# Shaping a minibinder for pantoate--beta-alanine ligase

The target is pantoate--beta-alanine ligase from an unclassified Bradyrhizobium.

Target sequence: MSSRNRYLIQEERRRAGAIRGGLFAARAEFQAGERDGKELLVIAEQYLETVDRLQYLELFDADTLEPVESPLHRPATLCAAAYIGSTHLIDNVLLDRICPVAAPSCL

Starting binder: PSFFAELLAKYVEEEALRNGIKVKAKARQLEDPDENGLSMFLVKVETSDPSVPPLTSFFLLQAPVGDDDDAKRVAKFVVDEFLAAIAAQ

Predicted complex (target, then binder):
Amino acid sequence: MSSRNRYLIQEERRRAGAIRGGLFAARAEFQAGERDGKELLVIAEQYLETVDRLQYLELFDADTLEPVESPLHRPATLCAAAYIGSTHLIDNVLLDRICPVAAPSCL
Amino acid sequence: PSFFAELLAKYVEEEALRNGIKVKAKARQLEDPDENGLSMFLVKVETSDPSVPPLTSFFLLQAPVGDDDDAKRVAKFVVDEFLAAIAAQ
């Protein structure tokens, strides 16, 4: 429900959804048991093929904020940044075995 | 270690307190500045205030590496978003 999305043209809005789609796809695989960070990155990247330039797609430890190694043994945040046209889109998703009550799409 | 990231974390904690909530914050500069002088930062903010439900949020953002005023502006943005997340609980 961000007012910033109002200025995206329809095509750019559709492509911007790919970033969240990729992050959510990786989160879904993590919830299903995937712990190989390289595989989680591959899953997310497949959804990002439609962006104009992928700047950043990496995993960080949710506590120390340091880059993580596979396999994931602790909560991590998956971070993405990409360009669609002149728009810079940035997002992240928490990968945690415990599904917080405040996470509405913990499917 | 990034001095600007440390300033950012400090100002997030101070700005949150100015808005009536105690938080702990960490920040990491993820890369050297790009050709436009911008860097990516990852900021973790978590409540340390027993009067509110616990919340931990992560903010990935792009900002120029600059002075104290730049860090305060970025911190204000982070705290505004964190307070909105608390209110949505």
């Amino acid at each position: 429900m961000s007012s910033r999305n109002r200025y995206l043209i329809q095509e750019e809005r559709r492509r911007a959804g790919a970033i969240r789609g990729g992050l959510f796809a990786a989160r879904a695989e993590f919830q299903a048991g995937e712990r190989d960070g390289k595989e989680l990155l591959v899953i997310a990247e497949q959804y990002l093929e439609t962006v104009d330039r992928l700047q950043y797609l990496e995993l960080f430890d949710a506590d120390t904020l340091e880059p993580v190694e596979s396999p994931l043994h602790r909560p991590a945040t998956l971070c993405a940044a990409a360009y669609i046209g002149s728009t810079h889109l940035i997002d992240n998703v928490l990968l945690d075995r415990i599904c917080p009550v405040a996470a509405p799409s913990c499917l | 270690p990034s001095f600007f990231a440390e300033l950012l974390a400090k100002y997030v904690e101070e700005e949150a307190l100015r808005n009536g909530i105690k938080v702990k914050a960490k920040a990491r500069q993820l890369e050297d500045p790009d050709e436009n002088g911008l860097s990516m930062f990852l900021v973790k903010v978590e409540t340390s205030d027993p009067s509110v439900p616990p919340l931990t949020s992560f903010f990935l953002l792009q900002a120029p590496v600059g002075d104290d005023d730049d860090a305060k502006r970025v911190a204000k943005f982070v705290v505004d978003e964190f307070l909105a997340a608390i209110a949505a609980q």

All structures and binding effects described here are computed predictions, not measurements.

## The binder's strands and the target's L65 region

Problem: What does R28->S + L42->I + L61->Y do to the starting binder, our first baseline?

Solution: Predicted binding is reduced, and the variant has no dependable placement. Binder R28 lies against target L65, E66 and P67 and hydrogen-bonds to L65's backbone, which serine is probably too short to reach. Binder L42, nestled among target F60, L65, T77 and C79, also changes shape, while L61 has no steady contact to lose.

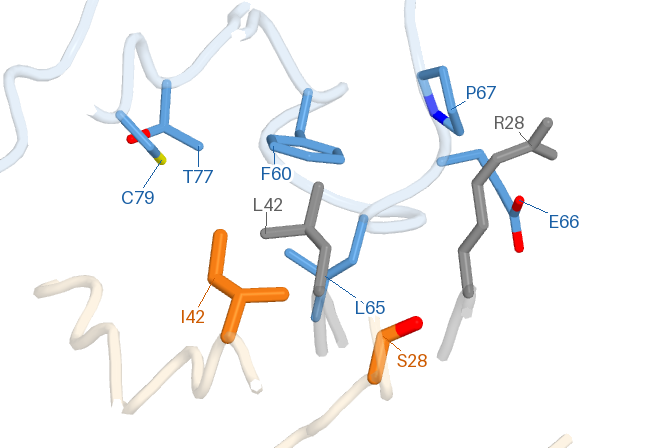
Binder changes L42->I and R28->S near target F60, L65, E66 and C79, with old side chains gray, new ones orange and target residues blue. Each close-up shows one of several predicted models, with close polar atoms joined by dashes; a bond that most other predictions lack is treated as absent in the text.

Problem: How does the binder fare with R28->F + M40->I + F77->Y?

Solution: It ranks far worse, with no reliable pose. Phenylalanine cannot supply binder R28's side-chain hydrogen bond, and isoleucine may not reproduce binder M40's contact with target I90. Binder F77, in a helix, makes no lasting target contact.

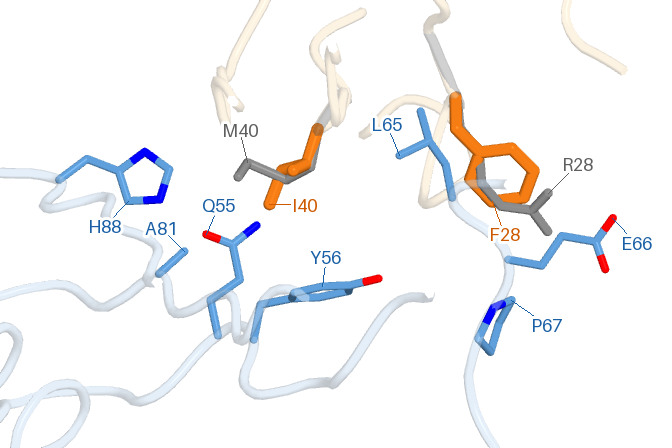
R28->F and M40->I overlaid on the baseline pose, near target Y56, L65, E66 and A81.

Problem: What follows from K44->Q + L60->K + L61->M?

Solution: Predicted binding is much weaker, and the docking becomes uncertain. Glutamine cannot keep binder K44's salt bridge with target D63. Binder L60 covers target C79 and I90, a nonpolar patch where a charge is probably costly.

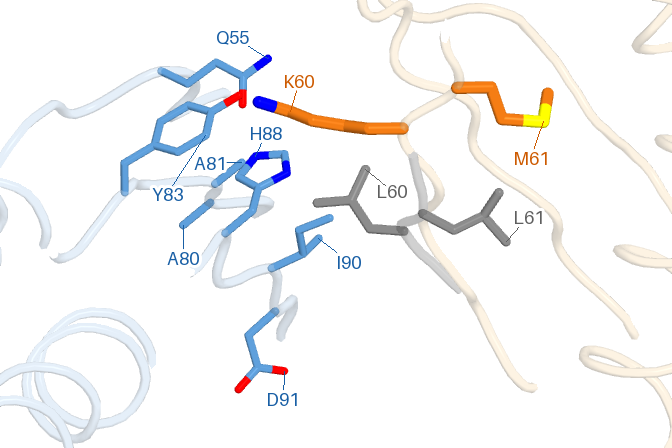
L60->K and L61->M overlaid on the baseline pose, near target A81, H88 and I90.

Problem: What is the effect of K44->H + F58->G?

Solution: The design ranks worse and lacks a trustworthy pose. Histidine is shorter than lysine and mostly neutral, so it may miss target D63 and the A62 backbone. Glycine removes binder F58's cover over target A62, L65 and L94, and may loosen the strand.

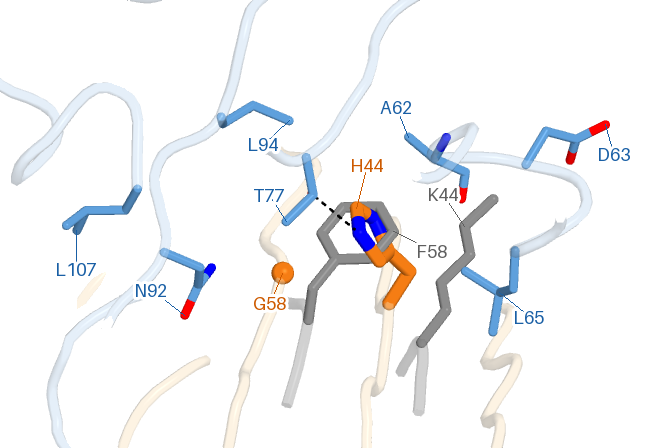
K44->H and F58->G near target A62, D63, L65 and L94.

## The binder's loop and neighboring strands

Problem: Where does L30->F + K44->T lead?

Solution: Predicted binding is weaker, with no settled placement. Binder L30 rests on target Y56 and F60, where a ring might crowd. Threonine also gives up the charge facing target D63, so either change could be responsible.

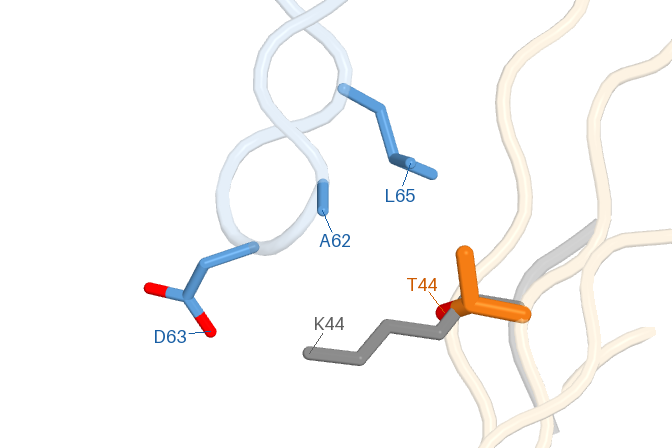
K44->T near target A62, D63 and L65.

Problem: How does L30->V + E31->D + F59->M compare with the baseline?

Solution: Predicted binding is essentially unchanged, so the baseline stays. Binder V30 keeps the contact with target Y56 and F60 and adds a backbone hydrogen bond to Y56. The shorter D31 loses E31's hydrogen bond to target Q55, so gain and loss may cancel. Binder position 59 only grazes target N92 either way.

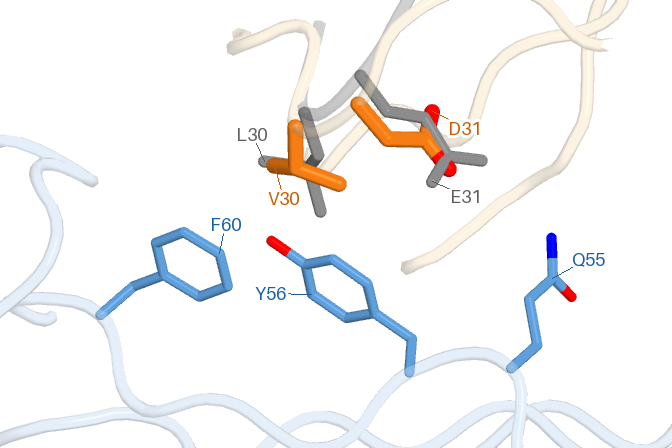
L30->V and E31->D near target Q55, Y56 and F60.

Problem: What happens with L30->R + L42->W?

Solution: Predicted binding is sharply reduced, and no clear pose emerges. Arginine brings a charge to the binder site facing target Y56 and F60. Tryptophan may overfill the space L42 occupies between target F60, L65, T77 and C79.

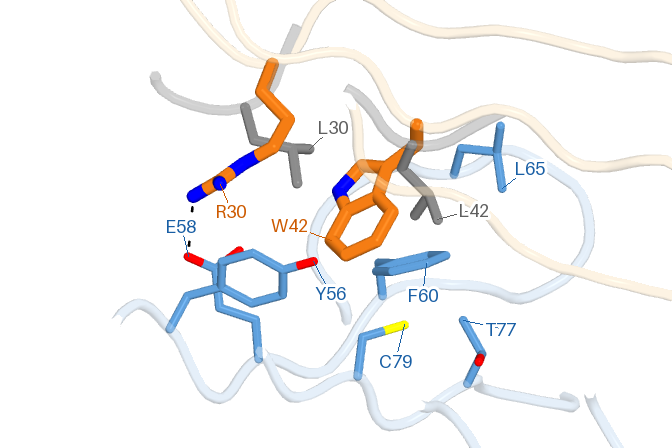
L42->W and L30->R near target Y56, F60, L65 and C79.

Problem: What comes of K10->R + M40->L?

Solution: Predicted binding is much stronger, and this becomes the baseline. Binder M40 touches target I90, whereas L40 settles against Q55, Y56 and A81. Leucine's less flexible side chain plausibly fits this surface more snugly. Helix position 10 has no steady target contact before or after, though this step cannot exclude an indirect contribution.

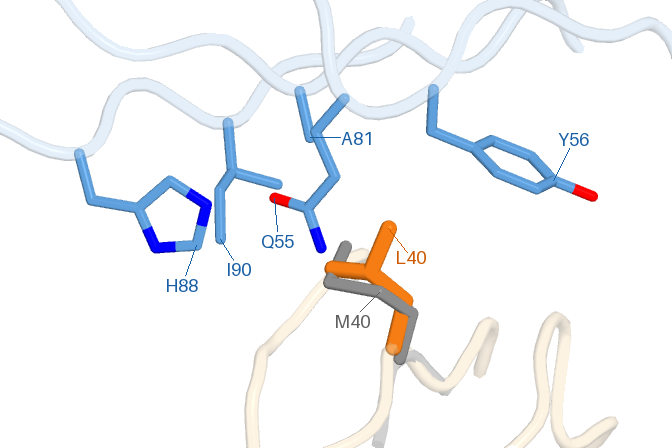
M40->L near target Q55, Y56, A81 and I90.

Problem: How does the baseline respond to L30->E + E31->W?

Solution: It ranks far worse and loses its defined pose. Glutamate replaces a nonpolar binder contact with a charge beside target Y56 and F60. Bulky tryptophan meanwhile replaces the binder's hydrogen-bond partner for target Q55.

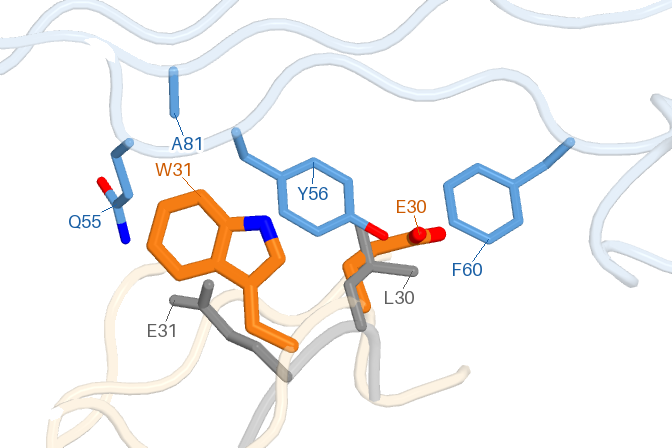
L30->E and E31->W overlaid on the baseline pose, near target Q55, Y56 and F60.

Problem: What does K26->V + L42->M do?

Solution: Predicted binding is greatly reduced, leaving the placement doubtful. Valine cannot reproduce binder K26's hydrogen bond to the target D63 backbone. Methionine keeps binder position 42 nonpolar, but may fit less well between target F60 and C79.

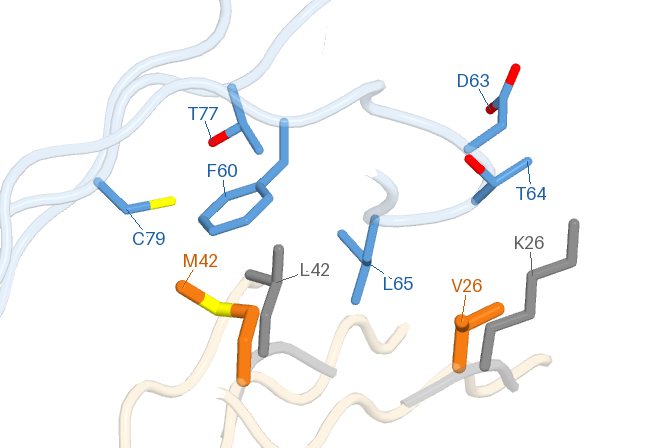
L42->M and K26->V near target F60, D63, L65 and C79.

Problem: What is the result of A27->W + L30->V?

Solution: The variant ranks far worse. Binder V30 still meets target Y56 and F60, and W27 only brushes target L65, as alanine does. These contacts do not explain the drop. Tryptophan is a suspect, but the earlier tolerance of V30 comes from a different baseline and different accompanying changes.

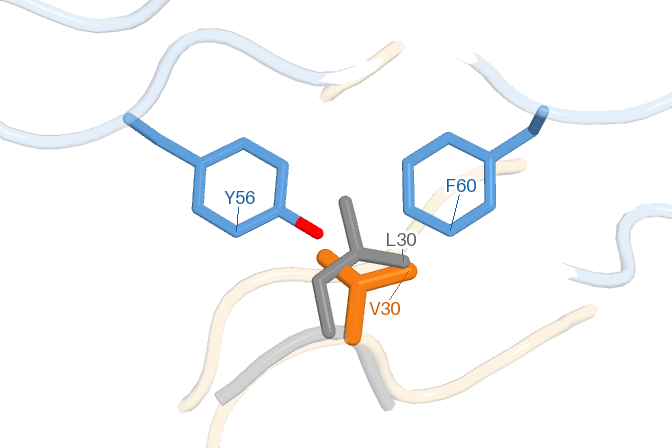
L30->V near target Y56 and F60.

Problem: How does L42->F + L60->E fare?

Solution: Predicted binding is far weaker, without a credible pose. Phenylalanine may crowd the binder's contact with target L65 and T77. Glutamate, like lysine earlier, puts a charge on the binder opposite nonpolar target C79 and I90.

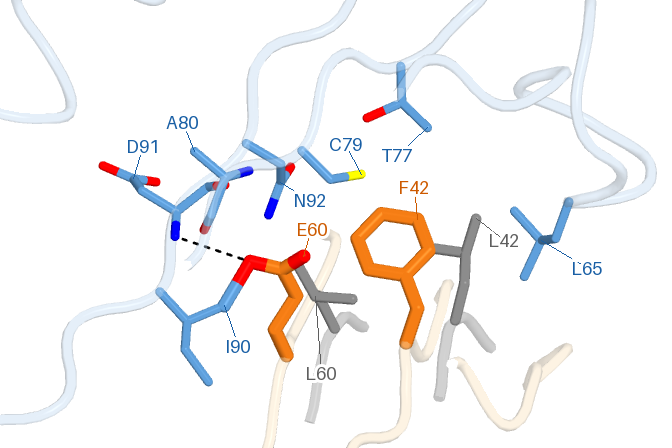
L60->E and L42->F near target L65, T77, C79 and I90.

Problem: What follows from E31->L + P64->K?

Solution: Predicted binding is improved, and both changes join the baseline. Binder L31 trades the hydrogen bond to target Q55 for packing against Q55 and Y56, and burying that surface may be worth more than an exposed polar bond. Binder position 64 stays without a steady target contact, though replacing proline could affect the backbone. Binder Q62 loses its packing against target H88.

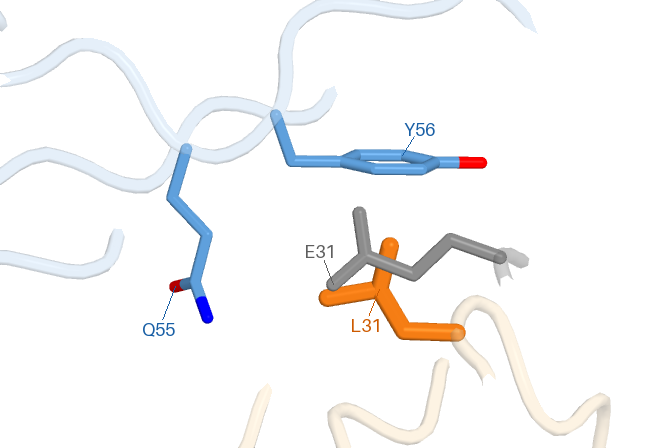
E31->L near target Q55 and Y56.

Problem: What is the effect of L30->V + Q62->Y?

Solution: This step ranks far worse. Binder V30 retains target Y56 and F60. Binder Y62 swaps glutamine's hydrogen bond to target H88 for one to Q55 and leans on I90, while binder L60 loses contact with I90 and N92. The ring may displace its neighbor, a cost that a new salt bridge from binder K26 to target D63 apparently does not offset.

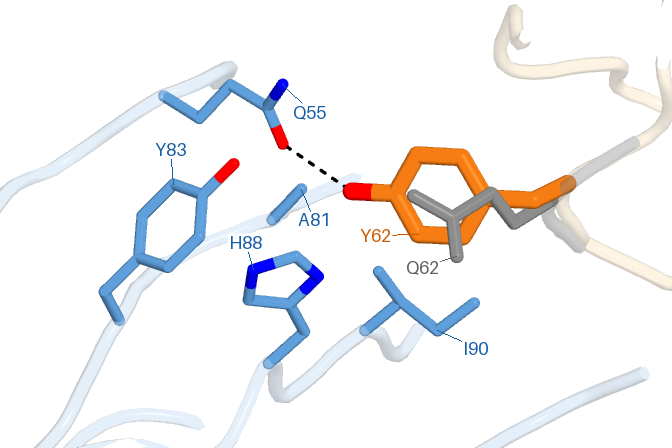
Q62->Y near target Q55, H88 and I90.

## The binder's sheet, facing target F60 and N92

Problem: Where does R28->K + L31->F + F59->Y leave the design?

Solution: It ranks about the same, and the baseline is kept. Binder K28 preserves the salt bridge to target E66 and the contacts with F60 and L65, losing P67. Binder F31 keeps target Y56 but not Q55, and Y59 still only skims N92. A long cation at 28 and a nonpolar group at 31 seem sufficient.

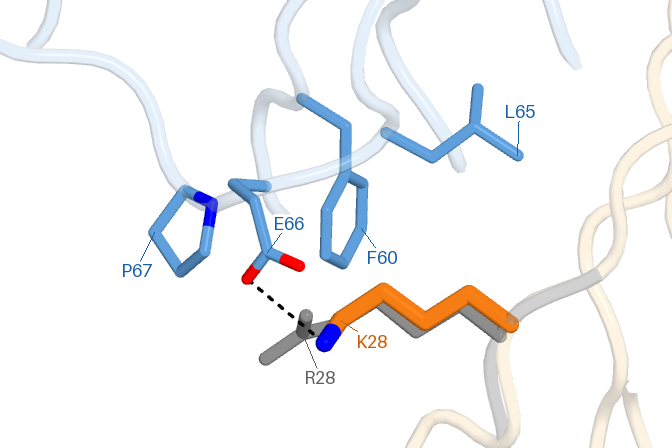
R28->K near target F60, L65, E66 and P67.

Problem: What happens with F58->M + L60->V?

Solution: Predicted binding is about unchanged, so neither change is kept. Binder M58 touches target T77 in place of A62, L65 and L94, suggesting the ring is dispensable. Binder V60 retains leucine's contacts with target C79, I90 and N92.

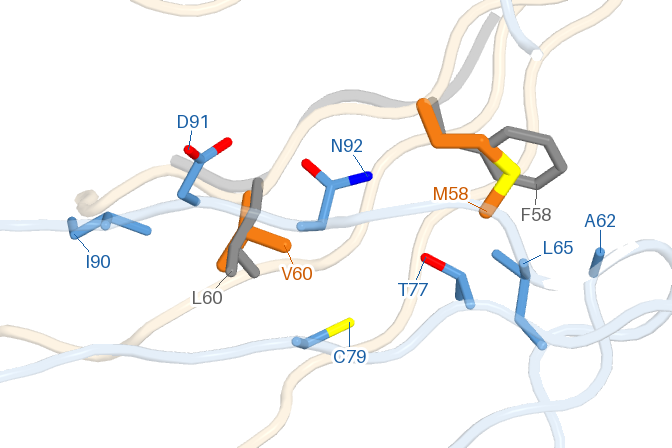
L60->V and F58->M near target L65, T77, C79 and I90.

Problem: What comes of K44->R + F58->T + F59->H?

Solution: Predicted binding is stronger, and all three changes are kept. Binder T58 gives up target L65 and L94 but still touches A62, hydrogen-bonds to T77 and N92, and adds a backbone bond to N92. Binder R44 keeps the salt bridge to target D63 and the bond to A62's backbone, losing the one to D63's backbone. Binder H59 remains marginal, and R28 leaves target P67. Threonine's polar network is a plausible cause, though it is not tested alone.

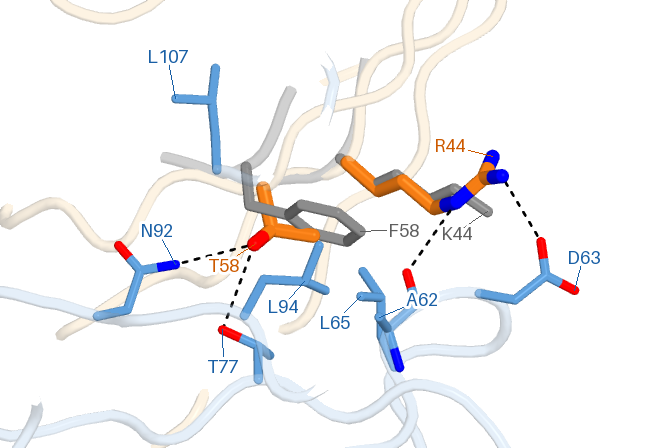
F58->T and K44->R near target A62, D63, T77 and N92.

## The interface as a whole

The best design carries K10->R + E31->L + M40->L + K44->R + F58->T + F59->H + P64->K. It ranks far better than the start, with a confidently predicted interface.

Final binder: PSFFAELLARYVEEEALRNGIKVKAKARQLLDPDENGLSLFLVRVETSDPSVPPLTSTHLLQAKVGDDDDAKRVAKFVVDEFLAAIAAQ

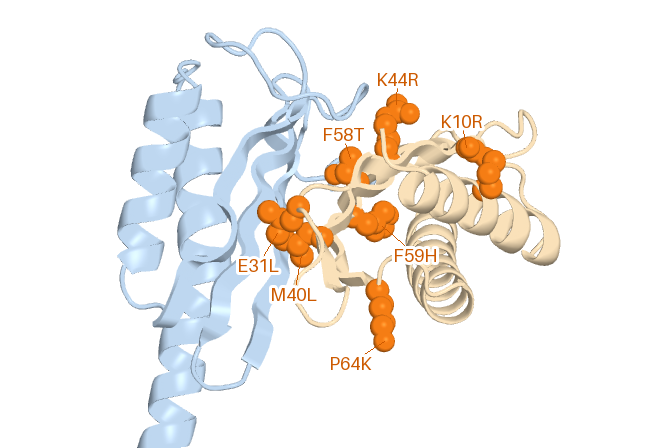
The final complex, with the target pale blue, the binder pale orange and changed side chains as orange spheres.

The predictions favor a nonpolar center, with leucines at binder positions 30, 31 and 40 around target Y56, at 42 against F60, L65, T77 and C79, and at 60 against C79 and I90. Valine appears tolerable at 60 and phenylalanine at 31. Every variant replacing L42 ranks worse, although each carries other changes too.

Around that center, the predictions favor long, positive binder side chains at 26 and 44 for target D63 and the nearby backbone, and at 28 for E66. They also favor a small hydrogen-bonding residue at 58 for target T77 and N92, and glutamine at 62 for H88.

They disfavor charges at binder positions 30 and 60, loss of positive charge at 26, 28 or 44, glycine at 58, and large rings at 27, 42 or 62. These cautions are inferred from combined changes, so none is established for a single residue.